# Nanobody design against a bacterial KTSC domain-containing protein

Target sequence: MKMLIAFGLLFSTPLYADEVDSSIYNCTHKDTSLVRQVMITHQYPGCHVTYIKADETGNKTSKVLWRAQKSTNYCDNKGFDFVEETLQKKYGWVCVDDKNK

Starting nanobody, numbered sequentially along the chain: QVQLVESGGGLVQAGGSLRLSCTASGRTFSRYIVAWFRQAPGKERDRVSAISGDGDSTWYHDSVKGRFTISRDNAKNTVYLQMNSLKPEDTAVYYCAARDSDSDPPGPGKYYWGQGTQVTVSS

A model of the two together, with the target as the first chain:
């Protein structure tokens, strides 16, 4: 019964690449070792924007800040504005778009 | 505001132990995440360990895992760093720093820093 390994390799189309598409901003700050993430998730026909915080002990919390039932562009705009206006301009975070979309 | 005082530093032989204390005044310390940092001459300040306000979560830099233990006694407004199996490379000024875990979530937070305590480990 050695077919399980070959079966798994042959049929591993990633389910994770189907209809859910996420882009992630990773944010750091020179005055702290803390990290922040903003995740913009498209789940056609809707979307949501999730704000993720990690503390000094590595514990993460998350909160959905915005969602839409029939628009993906709504979350793109809300997520980008939150990154640019709130995290970067107001609080001095440096955010980089993660290319693992 | 919170004011922090470190104590327990000193000179110790390699392989020895020290316990650092960080005592807070002015406010209830249990809201604060506390981290120990160290800075050797000519080097950047590095985070050594951290503990959540309730004490249930901890973090250790890889260079100190298994040798150092962070703990807290919130009734005494004190955080401890037990340092065992000390090495010459542990020589540094050790600082405690506290951050209010309830601070503005989008912001980076503000650390309140102690004045530091010298730890010197001789061969």
């Amino acid at each position: 019964m050695k077919m399980l390994i070959a079966f798994g390799l042959l049929f591993s189309t990633p389910l994770y690449a189907d209809e859910v598409d996420s882009s992630i901003y990773n944010c750091t700050h020179k005055d702290t070792s803390l990290v922040r993430q903003v995740m913009i998730t498209h789940q056609y026909p809707g979307c949501h924007v999730t704000y993720i915080k990690a503390d000094e002990t590595g514990n993460k919390t998350s909160k959905v800040l915005w969602r839409a039932q029939k628009s993906t562009n709504y979350c793109d705009n809300k997520g980008f504005d939150f990154v640019e206006e709130t995290l970067q301009k107001k609080y001095g975070w440096v955010c980089v778009d993660d290319k693992n979309k | 505001q919170v004011q922090l005082v470190e104590s327990g530093g000193g000179l110790v032989q390699a392989g020895g132990s020290l316990r650092l204390s960080c005592t807070a005044s002015g406010r209830t310390f249990s809201r604060y995440i506390v981290a120990w940092f160290r800075q050797a001459p000519g080097k950047e300040r590095d985070r050594v360990s951290a503990i959540s306000g309730d004490g249930d979560s901890t973090w250790y830099h890889d260079s100190v895992k298994g040798r150092f233990t962070i703990s807290r006694d919130n009734a005494k407004n004190t955080v401890y760093l037990q340092m065992n199996s000390l090495k010459p490379e542990d020589t540094a000024v050790y600082y405690c720093a506290a951050r209010d875990s309830d601070s503005d979530p989008p912001g980076p937070g503000k650390y309140y820093w102690g004045q530091g305590t010298q730890v010197t480990v001789s061969s």

All structures and binding effects described here came from computation, not from measurement.

## CDR3 and the target surface around H29, R36 and E56

In trial 1, G107D was predicted to reduce affinity compared with the starting design. The backbone of this CDR3 glycine had formed a hydrogen bond with target R36. With aspartate, the complex could not be modelled reliably, so there were no new contacts to compare. The loop may need glycine's small size or backbone freedom here, and G107 was kept.

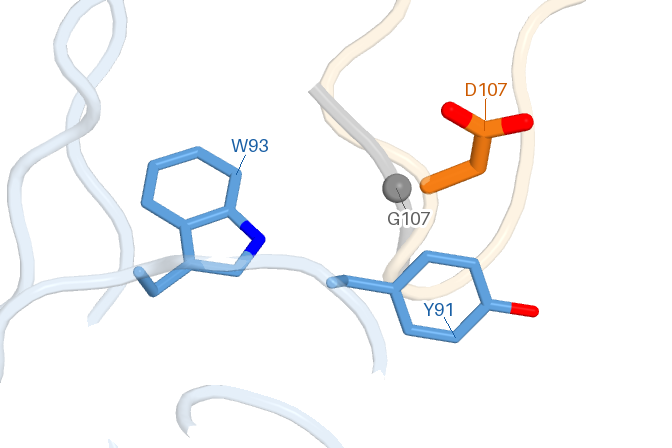
G107D is shown with target Y91 and W93, with the old side chain in gray, the new one in orange and target residues in blue. Each close-up shows one of several predicted models, with close polar atoms joined by dashes; the description keeps to bonds found in a majority of the models.

Trial 2 made Y111T, and its modelled interface was about as good as that of the starting design. The tyrosine had rested against target E56 and hydrogen-bonded to it, whereas the shorter threonine made no lasting contact. Elsewhere, binder I33 gained packing on target T57, binder D104 moved from target Y91 to K53, and binder P105 lost its backbone bond to target Y51. Either the tyrosine contributed little or these shifts offset its loss. The substitution was not carried forward.

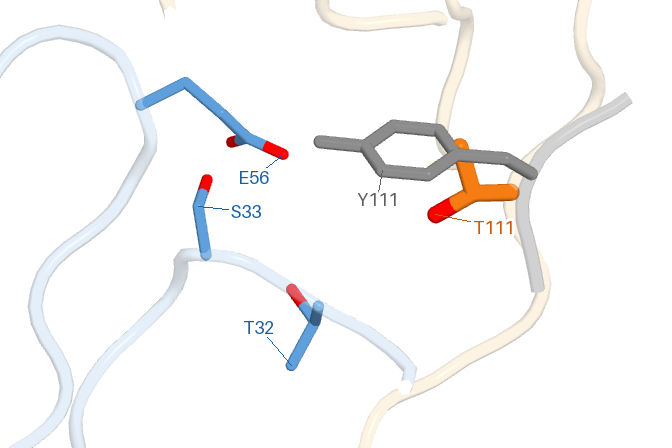
Y111T is shown with target T32, S33 and E56.

In trial 3, G109P gave a stronger predicted binder than the starting design. The glycine had made no consistent contact, while the proline ring lay against target T32 and L34. Binder R99 also gained packing on target E56, and binder D104 and P105 changed contacts as they had in trial 2. The gain plausibly came from giving position 109 a side chain that reached the target. This variant became the best design so far.

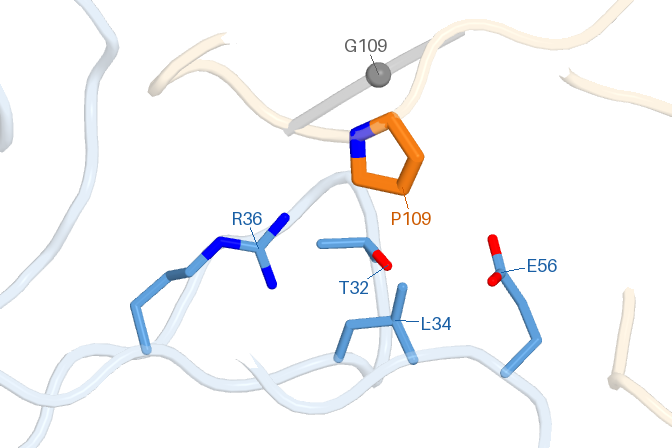
G109P is shown with target T32, L34, R36 and E56.

P108N, in trial 4, was expected to lower affinity relative to the best design so far. The proline had packed against target H29, and asparagine kept that contact while adding a hydrogen bond to it. However, binder P106 lost its packing on target Y91, and binder S57 lost its bond to target N59. Proline restricts the backbone, and that restraint may have been worth more than an extra polar contact. P108 stayed.

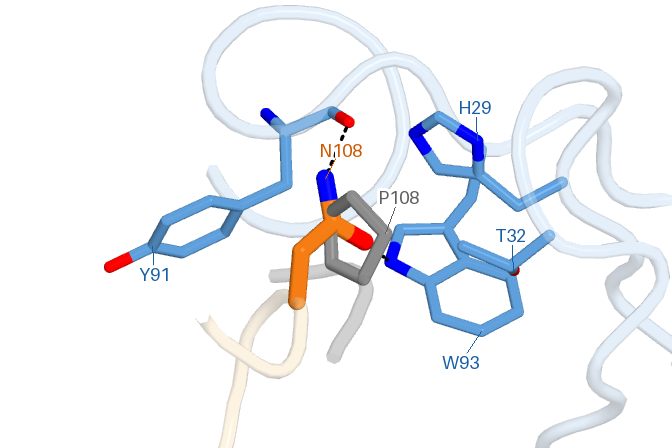
P108N is shown with target H29, T32, Y91 and W93.

Trial 5 introduced Y111R, whose computed interface was worse than that of the best design so far. Arginine replaced the tyrosine's contacts on target E56 with a salt bridge, and it also packed against target T32 and bonded to its backbone. Meanwhile, binder P109 came away from T32, and framework R47 lost its hydrogen bonds to target S33 and the E56 backbone. The long, charged side chain seems to have gained its contacts at the expense of existing ones, and Y111 was retained.

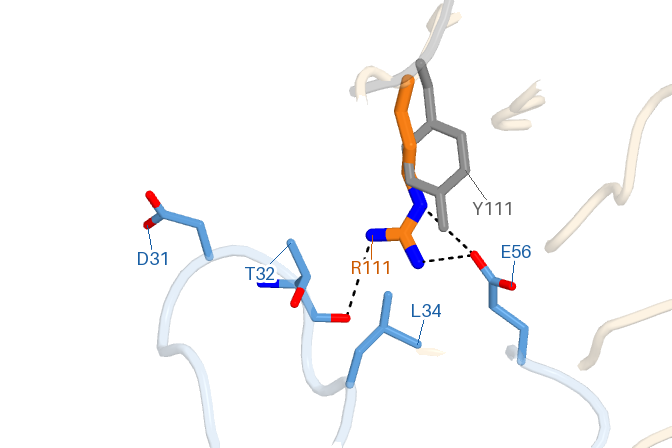
Y111R is shown with target D31, T32, L34 and E56.

## CDR1, CDR2 and target D55 to T57

In trial 6, I33N gave a weaker predicted binder than the best design so far. This CDR1 isoleucine had lain across target D55, E56 and T57. Asparagine exchanged that packing for hydrogen bonds to D55 and E56, and binder D104 stopped packing on target K53. Even acidic residues offer carbon surface to cover, and a nonpolar side chain probably suited it better than an amide that had to shed water to bond. The isoleucine was kept.

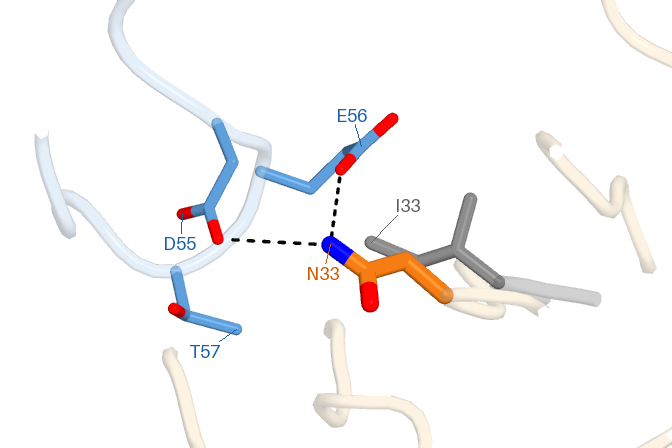
I33N is shown with target D55, E56 and T57.

I51P, in trial 7, was predicted to reduce affinity sharply compared with the best design so far. The CDR2 isoleucine had only grazed target T57, yet the proline variant yielded no reliable model of the complex. So slight a contact does not explain the loss. This position normally lies in a strand of the nanobody fold, where proline would remove a backbone hydrogen-bond donor and could distort CDR2. The substitution was dropped.

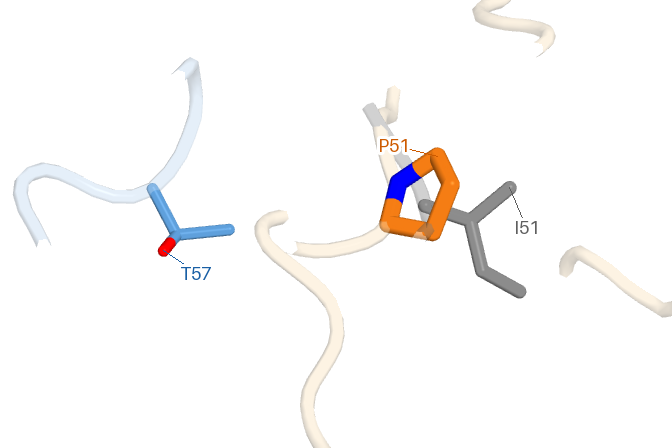
I51P is shown with target T57.

## CDR3 beside target R36 and K53

Trial 8 made P109N, and the modelled interface was roughly level with that of the best design so far. Packing on target T32 and L34 gave way to hydrogen bonds with target R36 and E56. The backbones of binder residues 105 to 107 also gained bonds to R36, while binder D104 lost its backbone bond and packing with target K53. Position 109 thus appeared able to engage the target through either nonpolar or polar contacts. Proline remained in place.

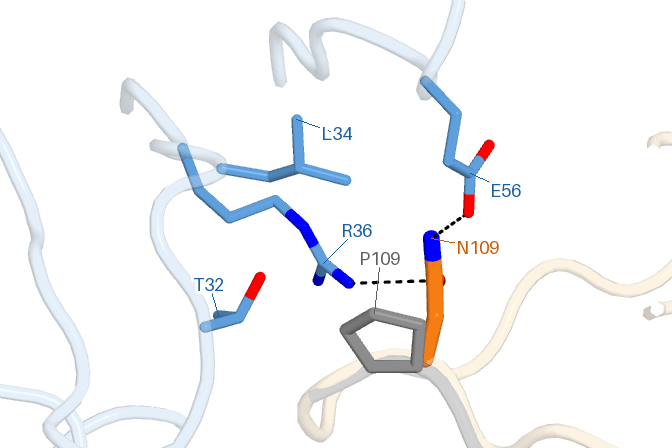
P109N is shown with target T32, L34, R36 and E56.

In trial 9, P105D produced a stronger predicted binder than the best design so far. The proline had only brushed target K53, and aspartate was similarly peripheral to target K53 and Y91. The backbone hydrogen bond to K53 passed from binder D104 to binder S103, and D104 also lost its packing and salt bridge there. These contacts do not readily explain the gain, although removing proline may have let the loop settle more favorably. P105D was carried forward alongside G109P.

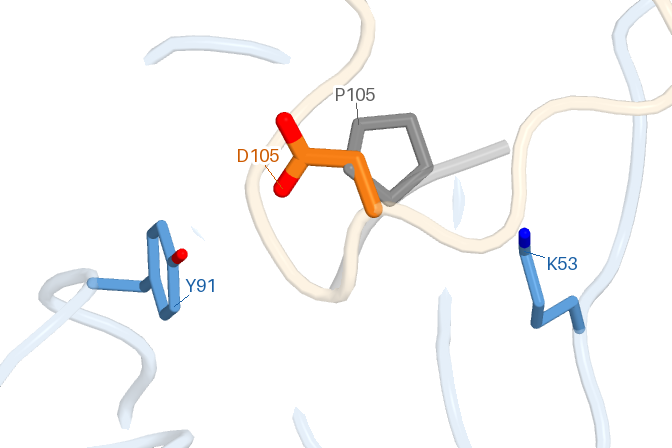
P105D is shown with target K53 and Y91.

## The CDR2 edge and the middle of CDR3

S57H, in trial 10, was expected to preserve the affinity of the best design so far. The CDR2 serine had packed against target T57 and hydrogen-bonded to target N59. Histidine kept only the packing, which suggested that the bond to N59 was not essential. The serine was left in place.

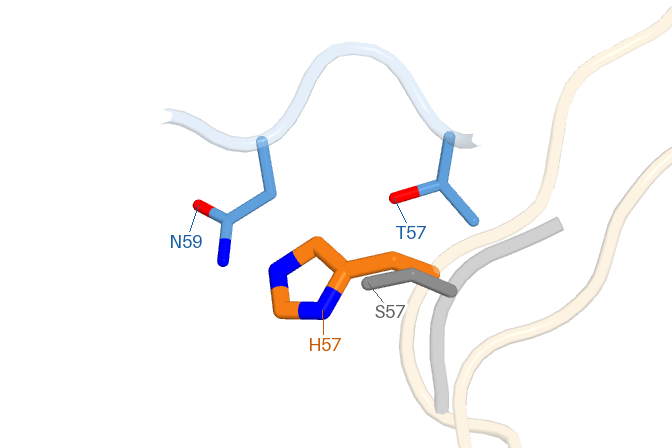
S57H is shown with target T57 and N59.

Trial 11 tested P108M, and its computed interface was far worse than that of the best design so far. Methionine kept the proline's packing on target H29 and W93 and extended to target D31 and T32. Binder P106 reached target F82 but lost its backbone bond to W93, and binder P109 lost contact with T32. As with asparagine at this position, added contacts came with losses at neighboring residues, pointing to a role for P108 in shaping the loop. Proline was again retained.

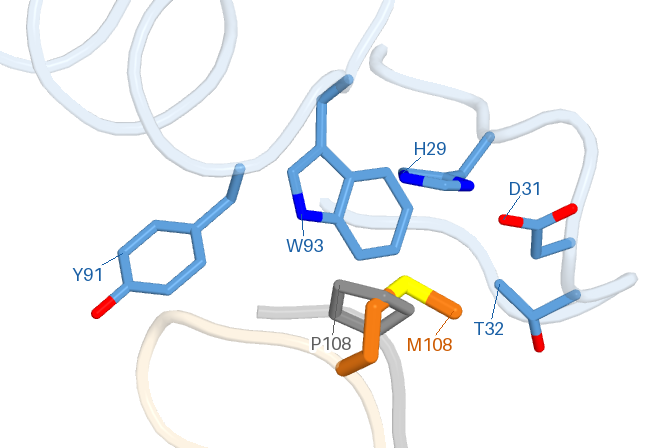
P108M is shown with target H29, D31, T32, Y91 and W93.

In trial 12, D105N was modelled as binding about as well as the best design so far. Like aspartate, asparagine made only glancing contact with target K53 and Y91. The negative charge therefore seemed unnecessary, and the gain in trial 9 more likely reflected the removal of proline or the arrival of a small polar residue. D105 was kept.

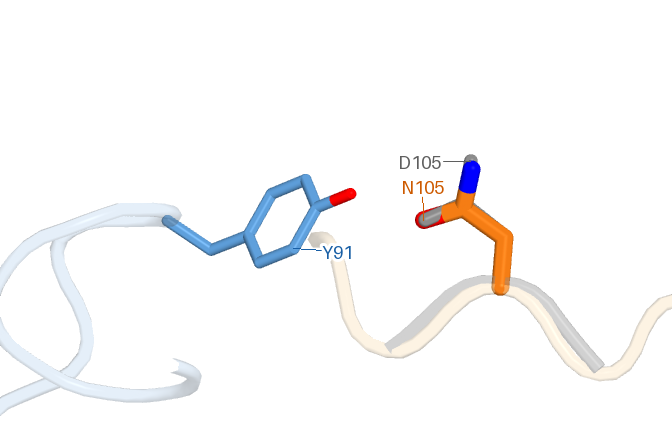
D105N is shown with target Y91.

T58S, in trial 13, was predicted to leave affinity close to that of the best design so far. Both threonine and serine at this CDR2 position scarcely reached target T57, so the methyl group that distinguishes them apparently mattered little. The substitution was not adopted.

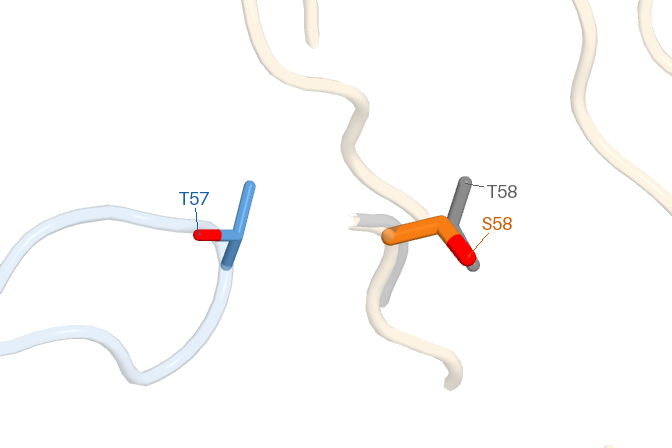
T58S is shown with target T57.

## CDR3 at the target helix, and the flanking positions

Trial 14 made P106F, whose modelled interface was better than that of the best design so far. The proline had packed against target T86 and Y91, with a backbone hydrogen bond to target W93. Phenylalanine preserved all of this and also reached target Y51 and F82. Its larger ring probably filled more of the aromatic, hydrophobic surface between helix and strand. P106F joined G109P and P105D in the best design so far.

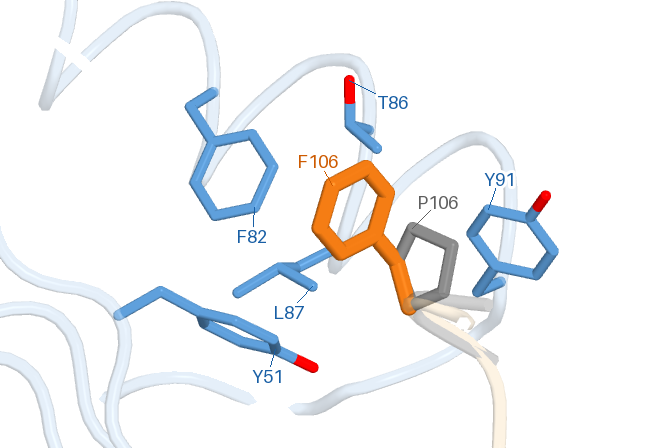
P106F is shown with target Y51, F82, T86, L87 and Y91.

In trial 15, S103Y gave a binder predicted to be about as effective as the best design so far. The serine's backbone bond to target K53 was lost, and tyrosine only skimmed that residue. Binder D104 regained a salt bridge with K53, which may have compensated. S103 stayed.

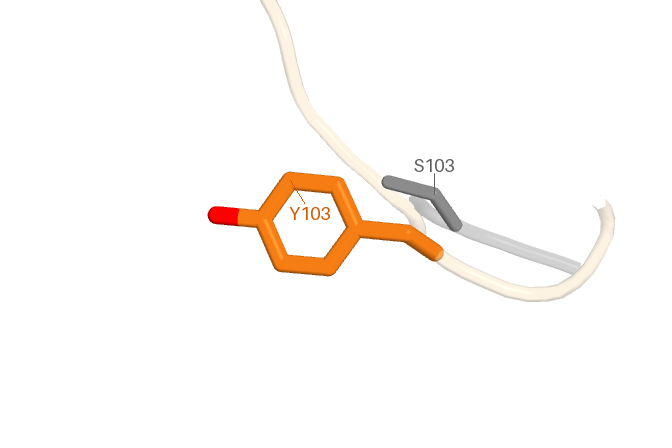
S103Y is shown with no target residue near enough to be drawn.

I33L, in trial 16, was expected to maintain the affinity of the best design so far. Leucine still covered target D55 and E56, though it lacked the isoleucine's contact with target T57. Taken with I33N, this suggested that nonpolar character mattered more here than the exact branching of the side chain. I33 was retained.

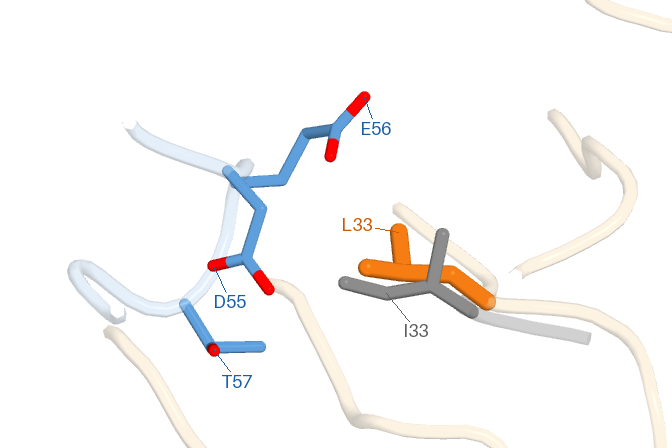
I33L is shown with target D55, E56 and T57.

## The whole interface

The best design overall came from trial 14 and carried P105D, P106F and G109P. It was predicted to bind far better than the starting nanobody, and its interface was modelled with confidence.

Final sequence: QVQLVESGGGLVQAGGSLRLSCTASGRTFSRYIVAWFRQAPGKERDRVSAISGDGDSTWYHDSVKGRFTISRDNAKNTVYLQMNSLKPEDTAVYYCAARDSDSDDFGPPKYYWGQGTQVTVSS

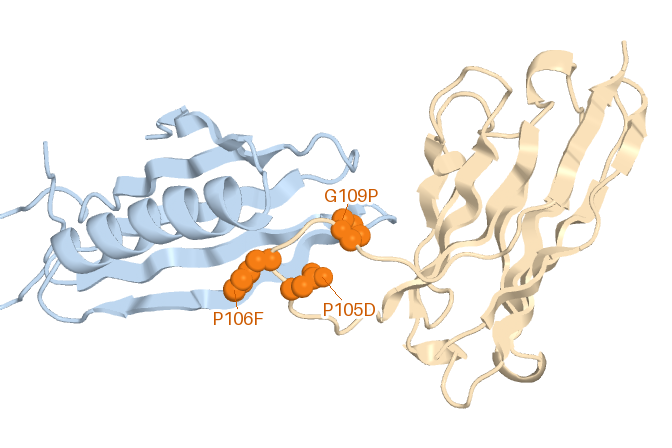
The final complex is shown with the target in pale blue, the binder in pale orange and the side chains of P105D, P106F and G109P as orange spheres.

The predictions favored an interface built around binder positions 106 to 109. At 106, they preferred a large aromatic side chain against target Y51, F82, T86 and Y91, with its backbone bonded to target W93. They favored glycine at 107, bonded to target R36, and proline at 108, against target H29 and W93. Position 109 did best with a side chain that reached the target, whether proline on T32 and L34 or asparagine bonding to R36 and E56. At 105, a small polar residue was preferred to proline, with no evident need for charge.

The other center of contact was target E56, surrounded by binder I33, R47, A50, R99 and Y111, with R99 supplying a salt bridge. Here the predictions favored an aliphatic side chain at 33, while R47, A50 and R99 were never varied. Binder positions 57, 58 and 103 tolerated the substitutions tried, and 111 tolerated threonine.

The predictions argued against aspartate at 107, asparagine at 33 or 108, and arginine at 111, and most strongly against proline at 51 and methionine at 108. Several of these made new contacts of their own, so an added hydrogen bond or salt bridge is best weighed against the packing and neighboring contacts it displaces.